How does a small protein grip a surface where greasy and charged groups lie side by side? Our target, a tetratricopeptide repeat protein from Flavobacteriaceae, presents a mostly helical site in which aromatic rings are mixed with glutamates, arginines and lysines. A binder has to cover the rings without cutting the charges off from water or a polar partner.

The target sequence is: MEPHFDGLEFELSFAYNHLGQYEKAILILKRAIENNPKYFYFYRELGFSYKNLNRIEKAEKTYRKGIKMSNNNFEKSEMAINMAQSYFELRNKEKFDEWAKLTKKYAKKGSRYAQFIDLFEQKWNEK

We start from a 78-residue minibinder that meets it with two helices and some loop residues: SSKKDSKRGPDGKLTPAEKKELKKKIMSLAKSAFKDFQDGLKKVAKSGLSDPEKRLENLPGLAEFLMHLDILATIAKN

Computed backbone of the complex, before any changes:
């Protein structure tokens, strides 16, 4: 029963985020993090919610907390790629380069996230 | 892999051949990510309503693959 508690909060927040109801996802996730501040998936989803509401500063703060807390390079790269995507869309080259570098630092060579960064860079320099 | 080399054109733009190769790479990654999403969906569905612990174990991976598709949509759109 206790193992399902964090999973249920994740399941609800995932449903709200998938339905585009980002504010509702945020309410659940902020409470979930208070109760379990080390569950990686809460930070991933909360940052995603903020990103989709164009609350980029809050998304960045959330993902930095998740990256600092994580002991897993895949998890770190997954959060970092979301920020690279955000700054690509905003056409902020300085911030994009920063987060792209961080993504590649953690991403396994040849991985999907490393390939995503390469593709972003090619699209960015499409003159 | 030398993907960064494909950014070189005579005027700093991608050549038609480089643009075609870029589109192929995007499509290949999209197919792979969609297959992973399908496989993740099967895992969640296979768990059924009677095994919530296994369903909850598999749901974060499904969400991951949806994020991959979202990222690829951004790349393809721009």
């Amino acid at each position: 029963m206790e193992p399902h508690f964090d999973g249920l909060e994740f399941e609800l927040s995932f449903a709200y985020n998938h339905l585009g109801q980002y504010e509702k996802a945020i309410l659940i996730l902020k409470r979930a993090i208070e109760n379990n501040p080390k569950y990686f998936y809460f930070y991933r989803e909360l940052g995603f919610s903020y990103k989709n509401l164009n609350r980029i500063e809050k998304a960045e703060k959330t993902y930095r907390k998740g990256i600092k807390m994580s002991n897993n390079n895949f998890e770190k790269s997954e959060m970092a790629i979301n920020m690279a995507q955000s700054y690509f869309e905003l056409r902020n080259k300085e911030k994009f380069d920063e987060w792209a570098k961080l993504t590649k630092k953690y991403a396994k060579k040849g991985s999907r996230y490393a390939q995503f960064i390469d593709l972003f860079e090619q699209k960015w320099n499409e003159k | 892999s030398s993907k960064k080399d494909s950014k070189r054109g005579p005027d700093g733009k991608l050549t038609p051949a480089e643009k075609k190769e870029l589109k192929k790479k995007i499509m290949s990654l999209a197919k792979s990510a969609f297959k992973d999403f399908q496989d993740g969906l099967k895992k969640v569905a296979k768990s059924g309503l009677s095994d919530p612990e296994k369903r909850l174990e598999n749901l974060p991976g499904l969400a991951e693959f949806l994020m991959h598709l979202d990222i690829l949509a951004t790349i393809a759109k721009n």

All structures and binding outcomes here are computed predictions, and none is measured in an experiment. Each mutant is compared with the parent, meaning the best design so far.

What is the verdict on A33V with H68N?

Result: Predicted to be beneficial. On the binder's first helix, Val33 rests against target Arg112, which alanine only grazes. On the second helix, Asn68 keeps the histidine's hydrogen bonds to target Arg112 and Tyr113 and its contact with Phe116, while giving up its packing against the first two. Binder Glu64 also gains a hydrogen bond to target Tyr113. The fit in this corner may be better, though we cannot credit either mutation alone. Both are carried forward in the new parent.

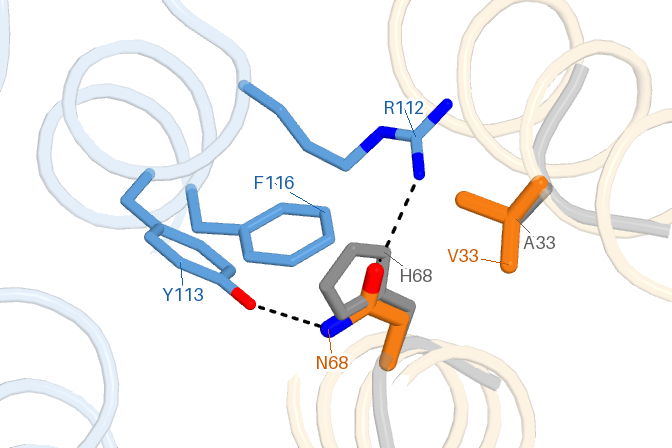
H68N and A33V beside target Arg112, Tyr113 and Phe116, with old side chains gray, new ones orange and target residues blue. The close-ups each come from a single predicted structure, whose polar contacts are dashed; the text follows the consensus of the predictions, so the two can differ.

Should we expect the L59E and I75K mutant to keep, gain or lose binding?

Result: Likely to lose binding, by a large predicted margin. In the parent's second helix, Leu59 lies against target Phe10, Glu11 and Phe14, and Ile75 against target Phe116, Leu119 and Phe120. The mutant cannot be placed reliably, so its contacts are unknown. Putting charges into two hydrophobic patches is a plausible cause.

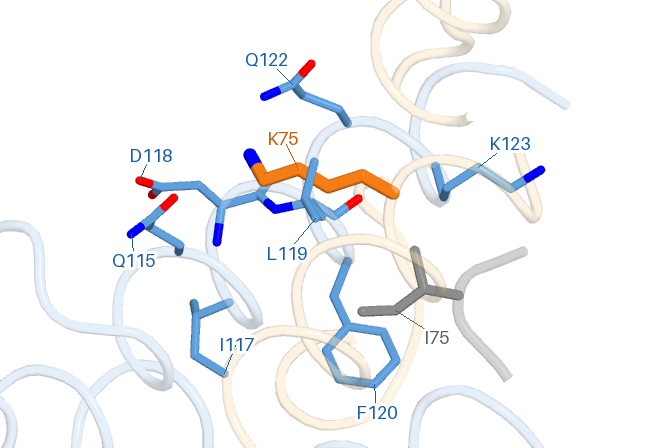
I75K laid onto the parent's pose, near target Leu119, Phe120 and Lys123.

Does L14K with A63E strengthen or weaken the complex?

Result: It does neither, in the prediction. Binder loop residue 14 trades contact with target Glu126 for a hydrogen bond to the backbone of Gln122. On the second helix, Glu63 reaches beyond alanine's partner, target Phe14, to Phe10, His18, Arg44 and Glu45. Its hydrogen bond to His18 may be offset by repulsion from Glu45. Neither mutation is kept.

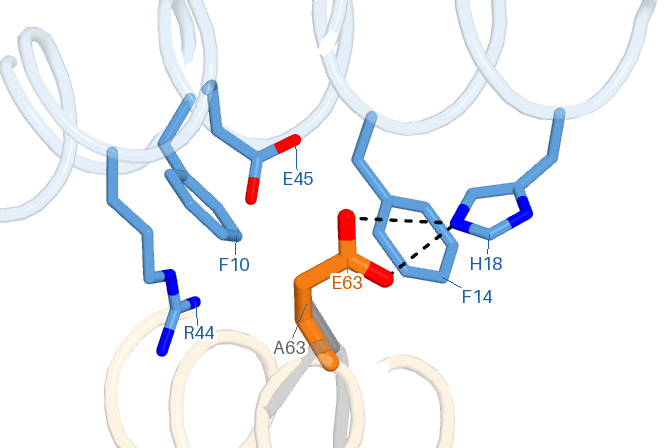
A63E among target Phe10, Phe14, His18, Arg44 and Glu45.

If we make D70Y, do we lose affinity?

Result: No, predicted affinity is kept. On the binder's second helix, the Asp70 side chain hydrogen-bonds to target Gln85. Tyrosine instead bonds to target His18 and leans on His18 and Phe48, while the backbone bond to Gln85 survives. This looks like an even exchange, and the parent stays.

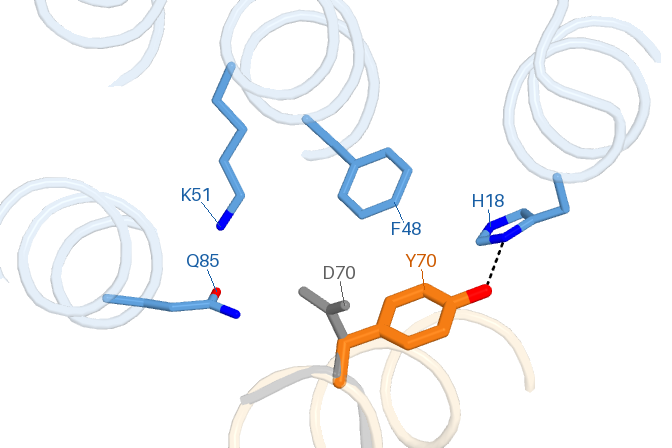
D70Y with target His18, Phe48, Lys51 and Gln85.

Is binding to the target enhanced by L59A?

Result: No, it is modelled as essentially unaltered. Alanine still touches target Phe10 but lacks the leucine's reach to Glu11 and Phe14. Elsewhere, binder Lys19 gains a salt bridge to target Glu126, which may compensate. A large side chain seems optional at position 59, although the parent retains its leucine.

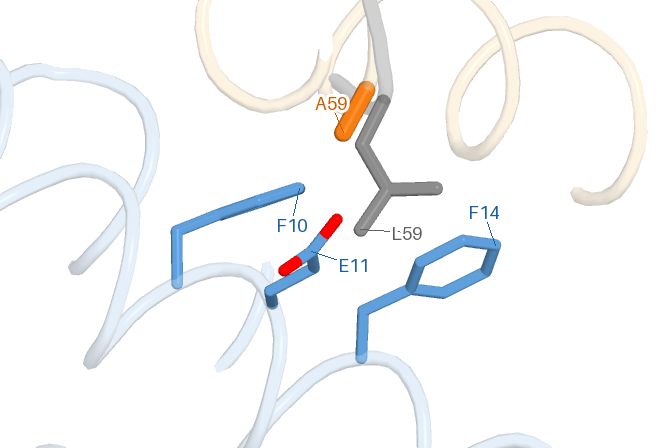
L59A facing target Phe10, Glu11 and Phe14.

Is L66T with N68D expected to be affinity-enhancing or affinity-reducing?

Result: Expected to be neither. On the second helix, Thr66 loses the leucine's hold on target Phe14 and His18. Binder Asp68 turns the hydrogen bond with target Arg112 into a salt bridge and stays in touch with Tyr113 and Phe116. The charge pair could balance the lost packing, or both changes could be minor. The parent is unchanged.

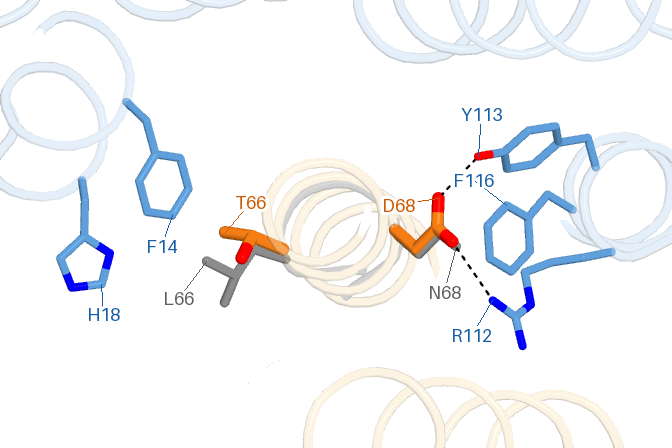
N68D and L66T with target Phe14, His18, Arg112, Tyr113 and Phe116.

What is the verdict on D70A with T74I?

Result: Predicted to be neutral. Binder Ala70 has no lasting contact, and Ile74 sits against target Gln85, Phe88 and Glu89 but no longer Phe120. The hydrogen bonds that Asp70 and Thr74 contribute around target Gln85 and Glu89 disappear. They may be worth little over bonds to water, or new links from the binder's early loop to target Asn125 and Glu126 may make up for them. The pair is set aside.

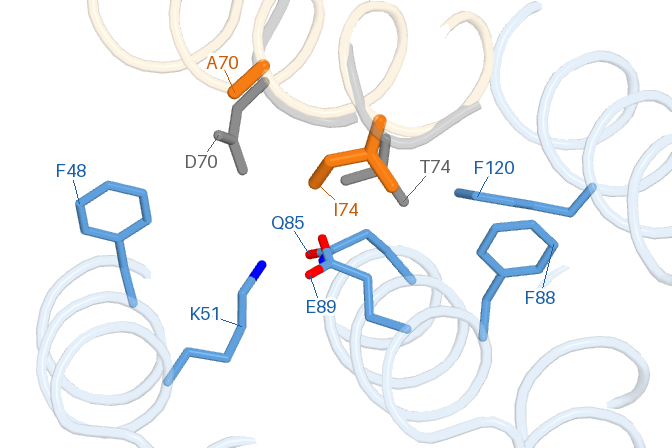
T74I and D70A near target Lys51, Gln85, Phe88 and Glu89.

Is the R55Y mutant expected to keep, gain or lose binding?

Result: Likely to keep it, according to the prediction. Arg55, early in the binder's second helix, forms a salt bridge with target Glu11. Tyrosine lies against the same glutamate and hydrogen-bonds to it, so a neutral donor seems an adequate substitute. With nothing gained, arginine stays.

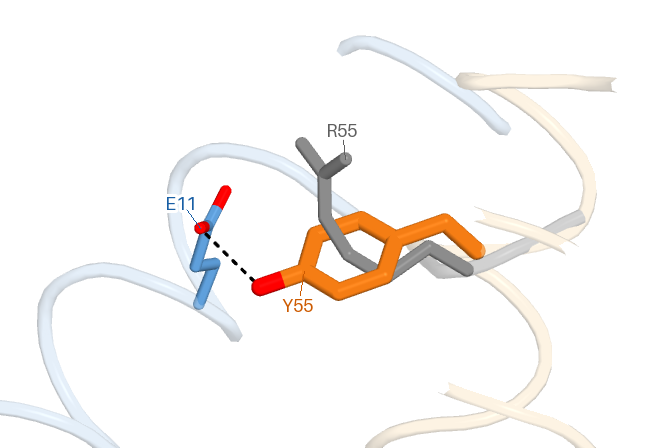
R55Y next to target Glu11.

Does L14N strengthen or weaken the complex?

Result: The prediction is that it does neither. In the binder's loop, asparagine preserves the leucine's contact with target Glu126 and adds hydrogen bonds to that residue and to the backbone of Gln122. Such bonds may simply replace ones made with water. The mutation is not adopted.

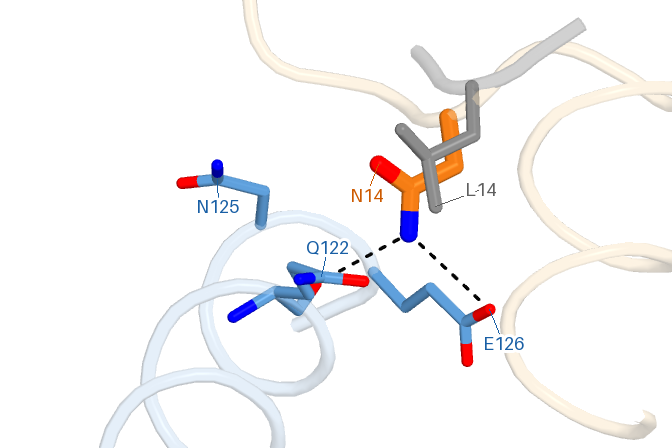
L14N with target Gln122, Asn125 and Glu126.

If we make L29K, do we lose affinity?

Result: Yes, predicted affinity falls steeply. Leu29, on the binder's first helix, nestles against target Gln115 and Phe116, and with lysine there no trustworthy arrangement of the complex emerges. Because this mutation comes alone, we can assign the loss to it. The likely reason is the cost of burying a charge beside an aromatic ring in place of a well-fitted leucine.

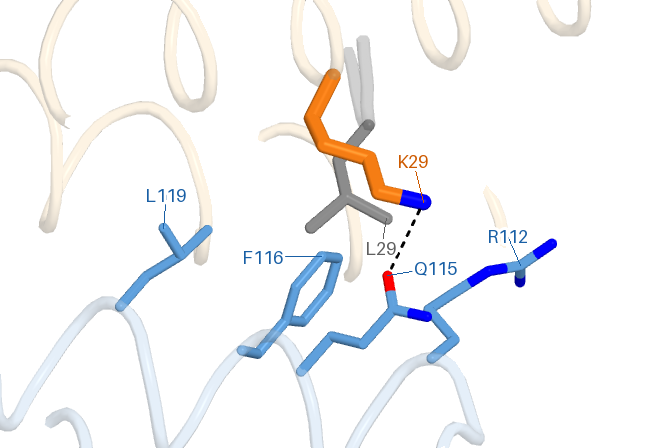
L29K with target Arg112, Gln115, Phe116 and Leu119.

Is binding enhanced by L29M with D36Y?

Result: No, predicted binding is greatly diminished. Binder Met29 still covers target Gln115 and Phe116 and also reaches Arg112. Further along the first helix, Tyr36 only brushes that arginine, where aspartate makes a salt bridge. Binder Ser32 loses its hydrogen bond to the same arginine, while binder Ile26 and Arg55 let go of target Leu119 and Glu11. The missing acid is the natural suspect, but methionine may share the blame.

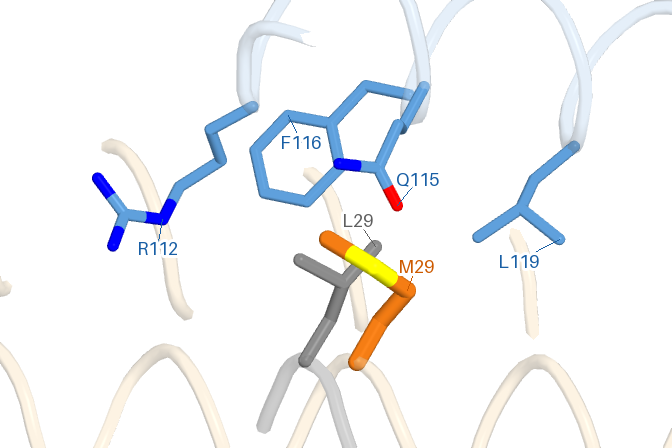
L29M with target Arg112, Gln115, Phe116 and Leu119.

Is R8Y expected to enhance affinity or reduce it?

Result: Expected to do neither. Arg8, in the binder's early loop, hardly reaches target Asn125, whereas tyrosine rests on it and forms a hydrogen bond. A contact made from a loop at the rim probably adds little stability, and the parent keeps Arg8.

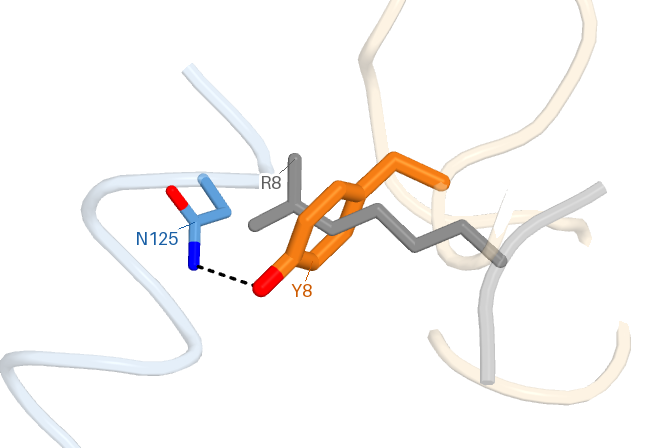
R8Y beside target Asn125.

What is the verdict on L72Y with I75L?

Result: Neutral, as computed. On the second helix, Tyr72 loses most of the leucine's contact with target Phe116. Binder Leu75 covers target Phe116, Leu119 and Phe120 as isoleucine does, and its backbone bonds to Lys123. The patch remains under an aliphatic side chain, which may explain the tolerance. Neither mutation goes forward.

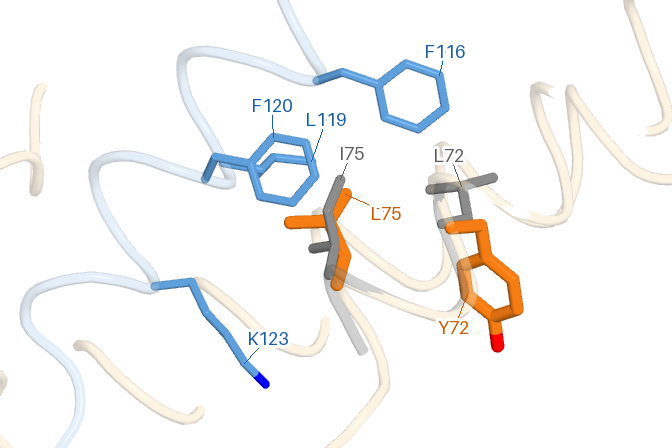
I75L and L72Y against target Phe116, Leu119, Phe120 and Lys123.

Would you expect the D5E and D36Q mutant to keep, gain or lose binding?

Result: Likely to lose binding, and the predicted loss is large. Binder loop residue 5 goes from no stable contact to merely skimming target Gln122. Binder Gln36 still hydrogen-bonds to target Arg112 but cannot pair with its charge, and the bond from binder Glu64 to target Tyr113 is lost. Both mutants that remove Asp36 fare badly, suggesting that its charge matters, although each carries a second mutation.

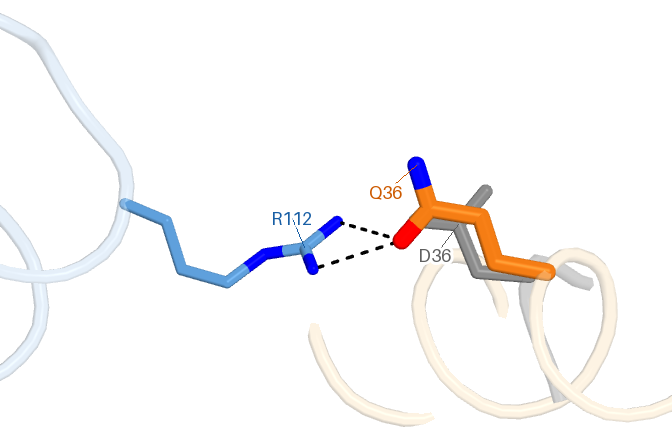
D36Q facing target Arg112.

Does I26W with F65E strengthen or weaken the complex?

Result: It is predicted to do neither. On the first helix, Trp26 leans on target Leu119 as isoleucine does. On the second, Glu65 forms a salt bridge with target Arg112, which phenylalanine scarcely meets. However, binder Asn68 and Glu64 lose their hydrogen bonds to target Arg112 and Tyr113 respectively, and binder Ile75 slips off target Phe116. Gains and losses appear to cancel, so the parent stands.

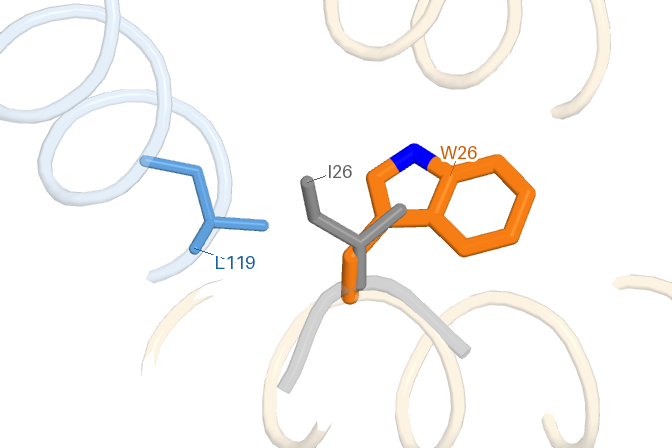
I26W beside target Leu119.

If we make I75L and K77L, do we lose affinity?

Result: Yes, computed affinity falls sharply. Binder Leu75 touches target Leu119 and Phe120 and bonds through its backbone to Lys123, but this time misses Phe116. In the binder's tail, Leu77 loses the lysine's backbone hydrogen bond to target Lys123, and distant binder Leu56 parts from target Leu8 and Glu11. Since I75L is tolerated alongside L72Y, suspicion falls on K77L or the combination. Yet the D70Y mutant loses the same Lys77 bond harmlessly, so the contacts do not fully explain the drop.

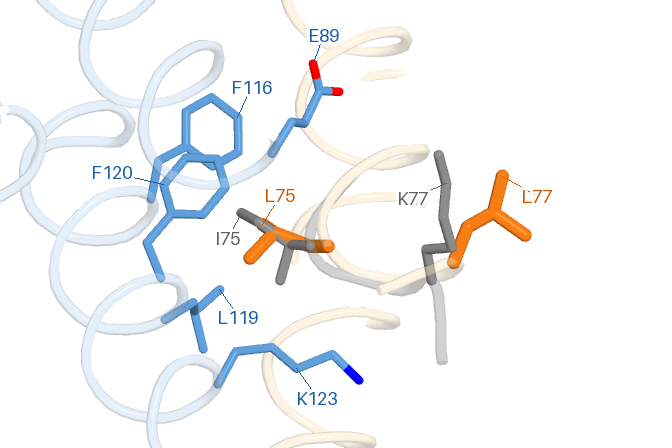
I75L and K77L with target Glu89, Phe116, Leu119, Phe120 and Lys123.

Is binding to the target enhanced by E53V?

Result: No, predicted binding is essentially unaltered. Glu53, near the start of the binder's second helix, makes only glancing contact with target His4, and valine finds no regular partner. The position seems to lie outside the working interface, and it remains glutamate.

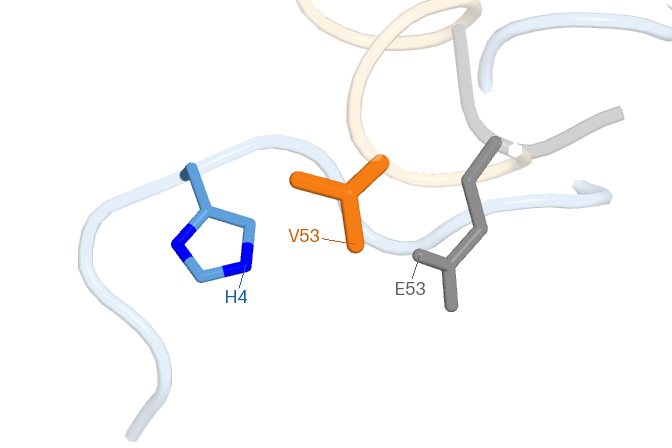
E53V near target His4.

Is L59R with T74H expected to be affinity-enhancing or affinity-reducing?

Result: Expected to be strongly reducing. Binder Arg59 gains a salt bridge to target Glu11 but abandons Phe10 and Phe14, and nearby binder Leu56 comes away from target Gly7 and Leu8. Binder His74 still touches target Gln85 and Glu89, without the threonine's hydrogen bonds or its packing on Phe88 and Phe120. Alanine at 59 and isoleucine at 74 are tolerated, so the trouble may be a charge at the former or a bulky ring at the latter. This mutant cannot separate the two.

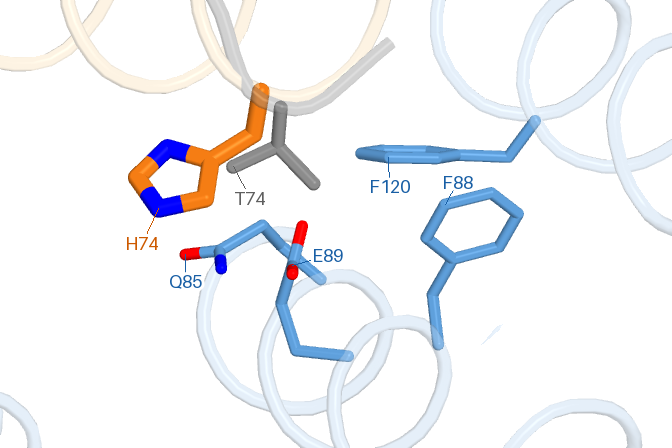
T74H among target Gln85, Phe88, Glu89 and Phe120.

What is the verdict on P60E?

Result: Predicted to be beneficial. Binder Glu60 preserves the proline's packing against target Phe10 and Tyr41 and its backbone hydrogen bond to Arg44, and adds a hydrogen bond to Tyr39. Binder Leu56 shifts from target Leu8 and Glu11 onto Phe10. The gain may come from the new bond, from relieving the second helix of a proline, or from both. This mutation is kept.

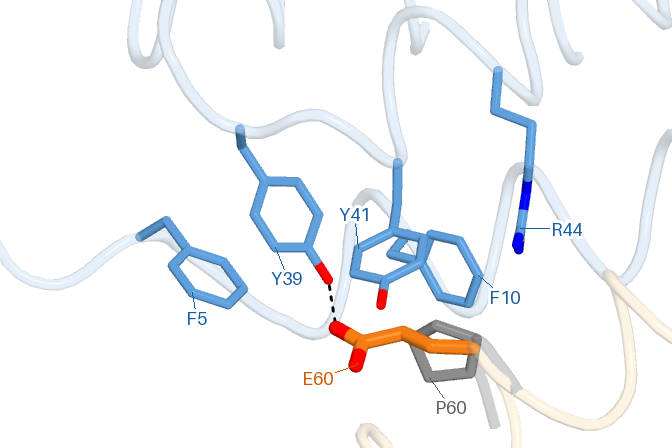
P60E with target Phe5, Phe10, Tyr39, Tyr41 and Arg44.

The best design overall carries A33V, H68N and P60E, and is predicted to bind far better than the starting design, with a confidently modelled interface. Its sequence is: SSKKDSKRGPDGKLTPAEKKELKKKIMSLAKSVFKDFQDGLKKVAKSGLSDPEKRLENLEGLAEFLMNLDILATIAKN

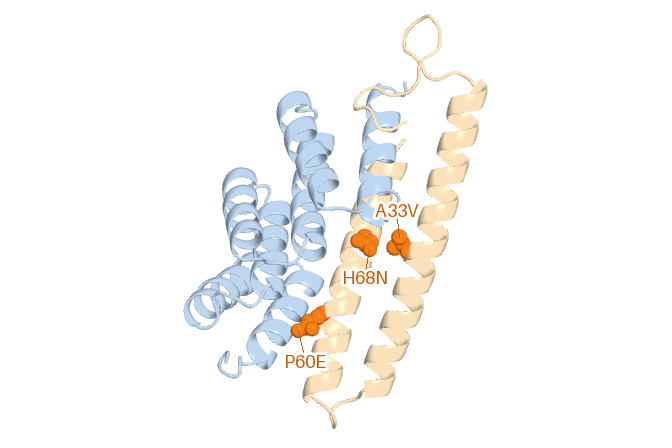
The whole final complex, with the target pale blue, the binder pale orange and the side chains that differ from the start as orange spheres.

What, then, does this target want from a binder? The predictions favor aliphatic side chains over target Phe116, Leu119 and Phe120, supplied by binder Ile26, Leu29, Ile71 and Ile75. The clearest case is Leu29, where lysine alone is enough to spoil the modelled complex. Beside this patch, they favor surrounding target Arg112 with an acid at binder position 36, a small hydrophobic residue such as valine at 33, and a compact hydrogen-bonding residue, asparagine or aspartate, at 68. The evidence for these three comes from paired mutations.

Around target Phe10 and Phe14, the predictions favor a nonpolar residue at binder position 59, where even alanine serves, and glutamate over proline at 60, within reach of target Tyr39. Threonine or isoleucine is acceptable at binder position 74, and Lys77 is best left in place.

The changes to avoid are a positive charge at binder position 29 and, less certainly, charges at 59 or 75, loss of the acid at 36, histidine at 74 and leucine at 77. Binder positions 8, 14, 53, 55 and 70 accept the substitutions tried, but new contacts there bring no predicted gain in binding.